Researcher: The target is a Pseudomonadota protein containing an antitoxin Xre/MbcA/ParS-like toxin-binding domain, and the binder is an antibody Fv, numbered sequentially along each chain.

Target: MNQPLFNTVSDDYIGFHKEGVKKVVNFLNFHNNEVSKATGQTVKSIRYDERMPRELKERLEEIGNLINLTANYFQGDLEKTTLWFNTRNPLLGDMSPKEMIAFGRYEKLRKFILNAISGIKP

Starting binder: VH: EVQLVESGGGLVQPGGSLRLSCAASGFSLSYFLIHWVRQAPGKGLEWVASIVSKGGTTYYADSVKGRFTISADTSKNTAYLQMNSLRAEDTAVYYCARPEHPLSPFMENAYWGQGTLVTVSS VL: DIQMTQSPSSLSASVGDRVTITCRASQSISNALAWYQQKPGKAPKLLIYSYNYLESGVPSRFSGSRSGTDFTLTISSLQPEDFATYYCQQSGYSSTAWKTFGQGTKVEIK

Co-folded model of the target and the binder:
Amino acid sequence: MNQPLFNTVSDDYIGFHKEGVKKVVNFLNFHNNEVSKATGQTVKSIRYDERMPRELKERLEEIGNLINLTANYFQGDLEKTTLWFNTRNPLLGDMSPKEMIAFGRYEKLRKFILNAISGIKP
Amino acid sequence: EVQLVESGGGLVQPGGSLRLSCAASGFSLSYFLIHWVRQAPGKGLEWVASIVSKGGTTYYADSVKGRFTISADTSKNTAYLQMNSLRAEDTAVYYCARPEHPLSPFMENAYWGQGTLVTVSS
Amino acid sequence: DIQMTQSPSSLSASVGDRVTITCRASQSISNALAWYQQKPGKAPKLLIYSYNYLESGVPSRFSGSRSGTDFTLTISSLQPEDFATYYCQQSGYSSTAWKTFGQGTKVEIK
């Protein structure tokens, strides 16, 4: 019996496993202040080289996995995935998924995406 | 199977009130935006109101603001349209509708009920 | 407000004809356009969402395209079951206009 429906890692559609977590920041088109809010890191601690803080890397990996899972739901259509992440959504309180992440509301967004992909049951 | 069933239509005098119901089955209202769309006899489609079923955020067409109230009872899996101060021009078939999926980019209406007729006449 | 101007208001066509219906938005709506088919006495049926994505179960003879604010529904080879009224809808989230429909195009047999 599988525990979480969305425990499976999807294909790396945005390429962050291979090319590093900066790909997540680039997908979201975030400035450092948005990365700071999204990850809980100070702006000063944000870096993408071998000295990258572990917590920064872990948070960006979580976000990247969520983006890849969403892209997988859209059958690898990155244009549609990008559109969805940038489009304000009434089900998200009139925020876009990008804005949800930028304002530190990742967990609410994650729950929404996981429930939507599971086929939402009564 | 996803179904939406409207009820509560009928004949009503101008200035009267009527409450329409949209009973949902095969899915939970909690995960969807629900729309009311109407069609006057021989005329085109007109959006009336929408609700985020969980949280209760509502949207109205200008033609009905202040007179109509959309609501949802997620425990009964039913949306409602309370119509007050009814006018002859409110005469129409009223449909409720739902998007295909919570991740639909623009919440286009994939599922529709069969409609319920409201006639406002002296 | 965003107005959706649909043309023509009606047309007559034969089975096998290529049919084109146009919908013009009064301002940019990005990709937020849907096409619906409605037969008499029935609820509308979603054909195309996000201007060019085909809804599940819709035949491939239906397609959508866009040029700026002009959107086109094309039926490549009209079938008997395609005689209906077609509506476009602005489906995006705007503070100034929500879910605006075009006035409809009736496709009749000739």

What is the site like?

Modeller: Target helices supply nonpolar Y73, F74, L83, W84, F112, A116 and I117, plus charged E79 and K80. Loops add P90, L91, D94 and I120. Every structure, gain and loss discussed here is computed, not measured.

Researcher: Would heavy P105→Y tighten or loosen the grip?

Modeller: Loosen it, the predictions say. This CDR-H3 proline rests against target K80. The tyrosine variant has no reliable pose, so the cause is unclear.

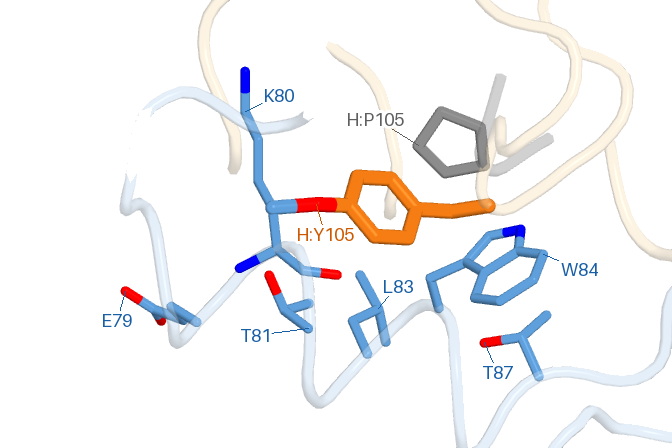
Heavy P105→Y near target K80, L83 and W84, with the old side chain gray, the new orange and target residues blue. The close-ups each come from a single predicted structure, whose polar contacts are dashed; only those that persist from model to model count as bonds in the text.

Researcher: Should I prioritize light K99→G?

Modeller: No, predicted binding falls. This CDR-L3 lysine has no lasting target contact, and the variant's placement is uncertain. Glycine may make the loop too flexible.

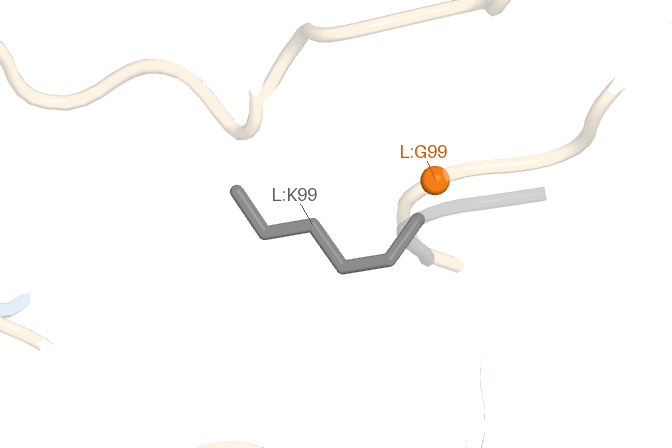
Light K99→G, with no target residue close enough to draw.

Researcher: Claim: heavy Y31→S + V52→W + L103→R beats the running best. Agree?

Modeller: Disagree; it is predicted to bind far worse. Heavy Y31 touches target I120, heavy V52 meets P90 and L91, and heavy L103 nestles among Y73, F74, W84, F112 and A116. No dependable pose emerges. Burying arginine there is probably costly, but that mutation isn't isolated.

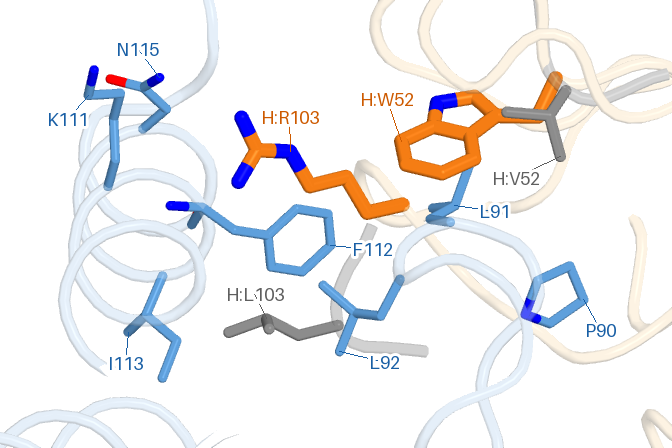
Heavy L103→R and V52→W, laid onto the earlier pose, near target P90, L91 and F112.

Researcher: Imagine only heavy L103→I + M107→Y differing from the running best. How does affinity compare?

Modeller: Lower, as modelled. The original CDR-H3 leucine fills the aromatic pocket and the methionine touches target L91. The variant can't be placed reliably; either altered shape might fit poorly.

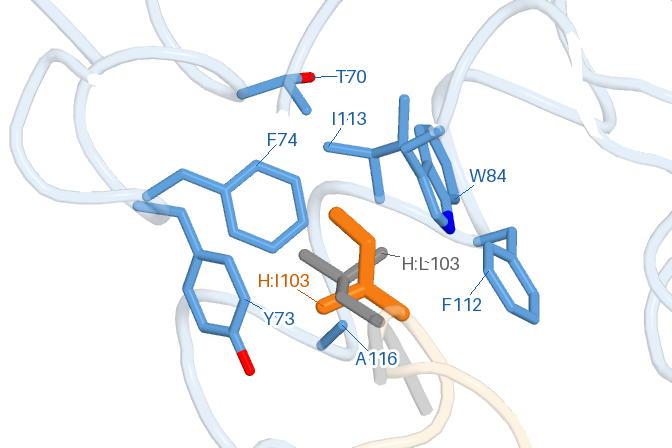
Heavy L103→I near target Y73, W84 and F112.

Researcher: Would heavy L33→A count as affinity-maturing?

Modeller: No, it sharply erodes predicted affinity. This CDR-H1 leucine lies against target P90. The new pose is uncertain, but alanine is probably too short to cover that ring.

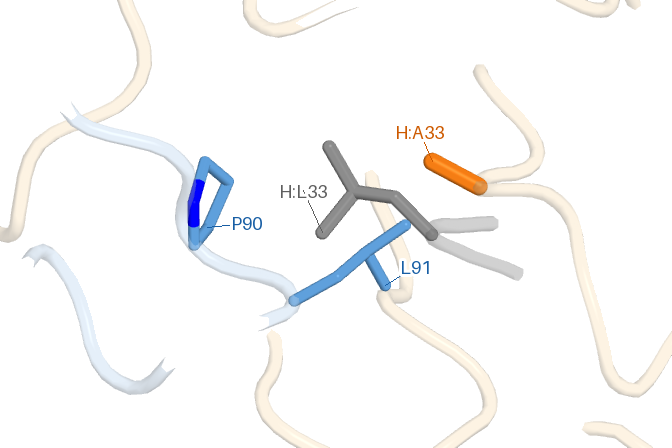
Heavy L33→A beside target P90 and L91.

Researcher: Does heavy F106→P + light A32→L tighten or loosen the grip?

Modeller: It is predicted to tighten it greatly, and becomes the running best. Heavy 106 shifts from target L83 and T87 to T87 and P90. Light 32 in CDR-L1, previously without steady contact, takes over L83 and also touches T87. Heavy L33 gains target L91, while heavy P105 leaves K80. The pair seems to share out the nonpolar surface better, though neither earns the credit alone.

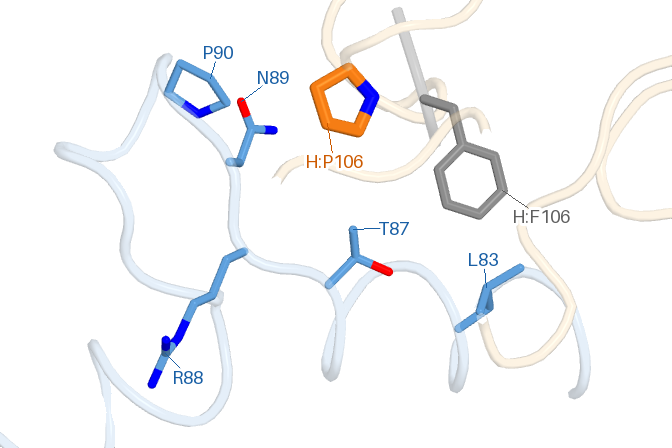
Heavy F106→P near target L83, T87 and P90.

Researcher: Is heavy P102→A + light Y49→K + light Y51→R worth prioritizing?

Modeller: No, computed binding drops steeply. Heavy 102 trades target A116 and I120 for F112, and heavy H101 loses its hydrogen bond to the A116 backbone. Light 49, in the framework, loses its hydrogen bond to target K80. Light R51 turns a glancing contact with target E79 into a salt bridge, apparently too little compensation.

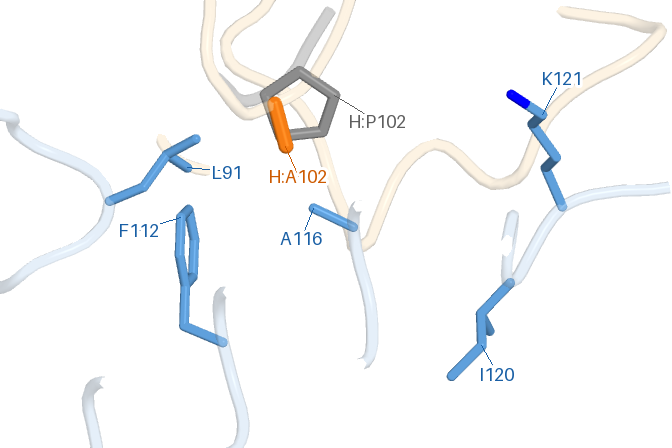
Heavy P102→A near target F112, A116 and I120.

Researcher: Claim: on this new background, heavy P105→Y binds better than the running best. Agree?

Modeller: Disagree; the prediction is worse. The proline now has no steady contact, while tyrosine reaches target L83, W84 and T87 and hydrogen-bonds to the W84 backbone. But light L32 loses T87 and light Y49 loses K80. Since tyrosine loses on both backgrounds, proline may help shape the loop.

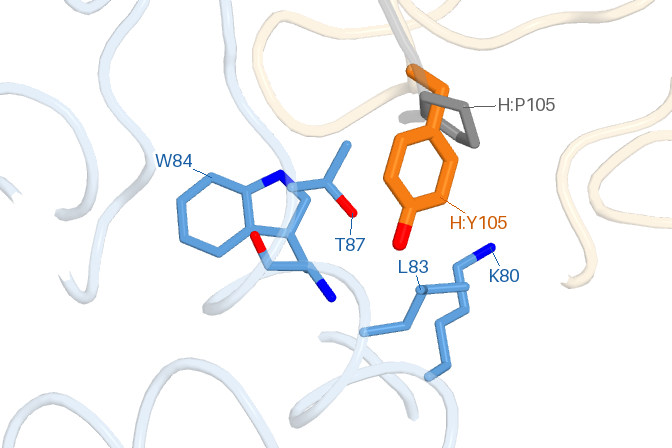
Heavy P105→Y near target K80, L83, W84 and T87.

Researcher: Picture the running best with just heavy L33→R + light Y93→G. What happens to affinity?

Modeller: It is expected to be much lower. Heavy L33 covers target P90 and L91, and light Y93 in CDR-L3 lies against R88, P90 and D94. No trustworthy pose results. As with heavy L33→A, losing cover around P90 is a plausible cause.

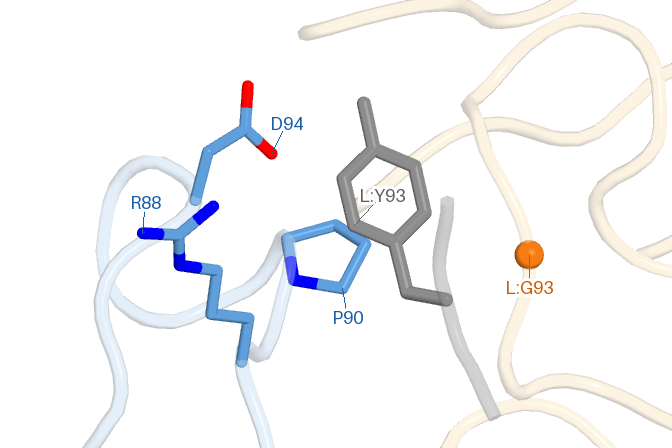
Light Y93→G, laid onto the earlier pose, near target R88, P90 and D94.

Researcher: Would heavy F32→I + L103→W mature affinity?

Modeller: No, modelled affinity erodes severely. Tryptophan reaches further, to target T70, I113 and I117, but loses the leucine's backbone hydrogen bond to W84. Heavy 32 leaves target I120 and only grazes L91, and heavy Y31 loses I120 too. The larger ring may displace its neighbours, though the mutations aren't separated.

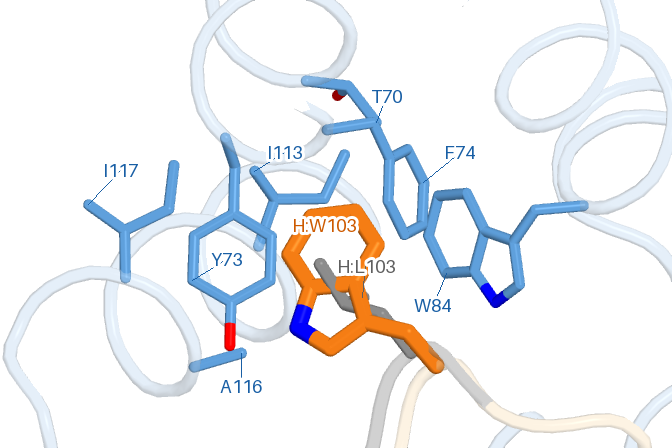
Heavy L103→W among target Y73, F74, W84 and I117.

Researcher: Would light Y53→D tighten or loosen the grip?

Modeller: Tighten it, by prediction, so it carries forward. This CDR-L2 tyrosine hydrogen-bonds to target D77 and E79; aspartate instead forms a salt bridge with K80. That charge pairing likely explains the gain, although heavy L103 also shifts from target F74 to I117.

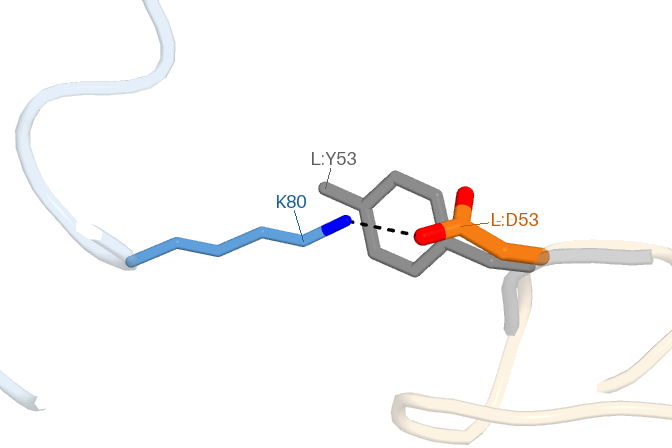
Light Y53→D beside target K80, with the old binder laid onto the new pose.

Researcher: Should I prioritize heavy E100→Q + light N31→L + light W98→I?

Modeller: Yes, predicted binding rises, making this the running best. Light N31 only brushes target K80 and L83, whereas leucine settles against both and E79, plausibly using the charged residues' carbon stems. Light S50 and Y51 also gain K80. Light 98 gives up target P90, and heavy 100 has no steady contact either way. Individual contributions remain unresolved.

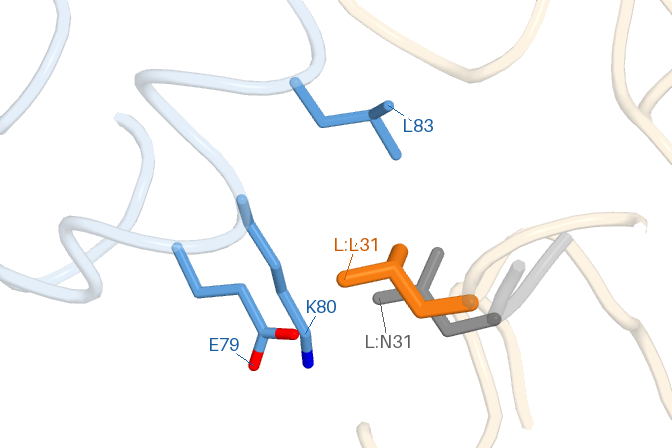
Light N31→L beside target E79, K80 and L83.

Researcher: Claim: heavy P102→L + light L32→K improves on the running best. Agree?

Modeller: Disagree; computed binding is far worse. Heavy 102 keeps target F112 and A116 but loses I120, and heavy L103 loses I117. Light K32 still touches target L83, but brings charge to a nonpolar neighbour. Either could hurt.

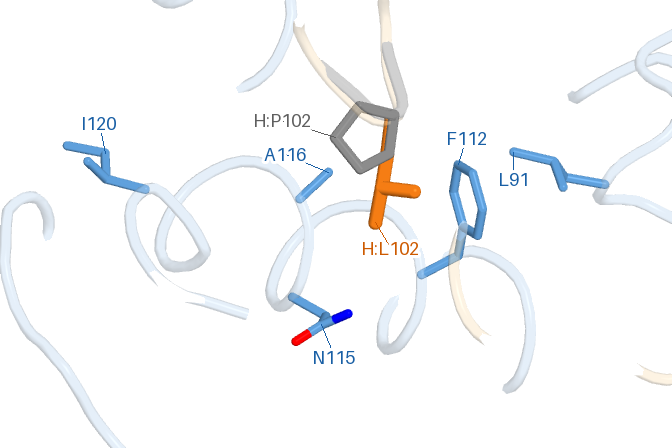
Heavy P102→L near target F112, A116 and I120.

Researcher: Imagine changing only heavy Y59→F + heavy P102→I + light L31→R. How does affinity compare?

Modeller: Far lower, as predicted. Heavy 59 in CDR-H2 keeps target P90, but heavy 102 again loses I120, and heavy H101 loses A116. Light R31 forms a salt bridge with target E79 yet sits close to positive K80, which may offset the attraction.

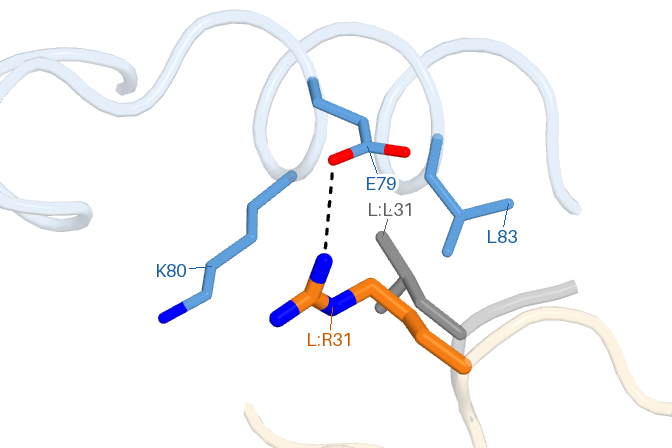
Light L31→R beside target E79, K80 and L83.

Researcher: Is heavy G26→E + L103→V affinity-maturing?

Modeller: No, predicted affinity falls sharply. Heavy 26 only skims the target's C-terminal end, before and after. Valine retains target Y73 and W84, with a backbone hydrogen bond to the latter, but misses F112, A116 and I117, suggesting an underfilled pocket.

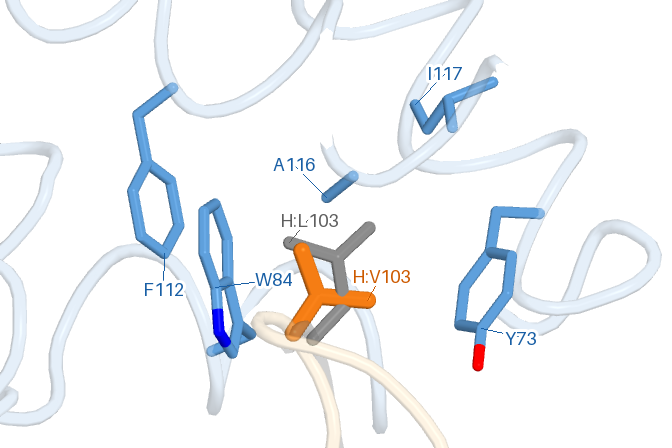
Heavy L103→V near target Y73, W84, F112, A116 and I117.

Researcher: And heavy Y59→L + P106→S: tighter or looser?

Modeller: Much looser in the model. Both original residues touch target P90, and neither replacement holds a steady contact. Light Y93 also loses target R88 and D94, so the hold on that whole loop seems to unravel.

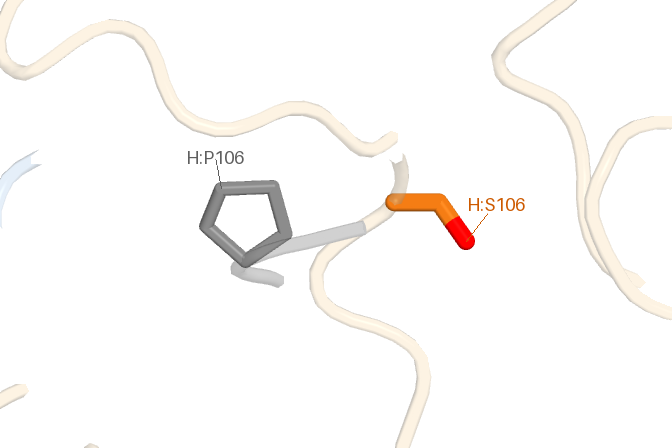
Heavy P106→S, with the old binder laid onto the new pose and no target residue close enough to draw.

Researcher: Which design is best overall?

Modeller: The one carrying heavy E100→Q + F106→P and light N31→L + A32→L + Y53→D + W98→I. It is predicted to bind far better than the start, with a confidently modelled interface.

Final binder: VH: EVQLVESGGGLVQPGGSLRLSCAASGFSLSYFLIHWVRQAPGKGLEWVASIVSKGGTTYYADSVKGRFTISADTSKNTAYLQMNSLRAEDTAVYYCARPQHPLSPPMENAYWGQGTLVTVSS VL: DIQMTQSPSSLSASVGDRVTITCRASQSISLLLAWYQQKPGKAPKLLIYSYNDLESGVPSRFSGSRSGTDFTLTISSLQPEDFATYYCQQSGYSSTAIKTFGQGTKVEIK

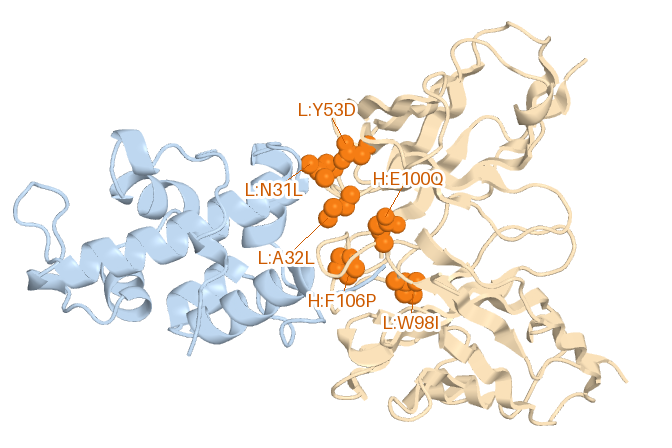
The final complex, with the target pale blue, the binder pale orange and changed side chains as orange spheres.

Researcher: So what does this target want?

Modeller: The predictions favor leucine at heavy 103 in the pocket around target Y73, W84 and F112, with heavy H101 bonding to the A116 backbone and heavy P102 reaching I120. They favor surrounding target P90 with heavy L33, Y59 and P106 and light Y93, covering target L83 with leucines at light 31 and 32, and pairing target K80 with aspartate at light 53.

They disfavor alanine at heavy 33, tyrosine at heavy 105 and glycine at light 99. Variants replacing heavy P102 or L103, or adding positive charge near target K80 and L83, also lose, though always with other mutations alongside.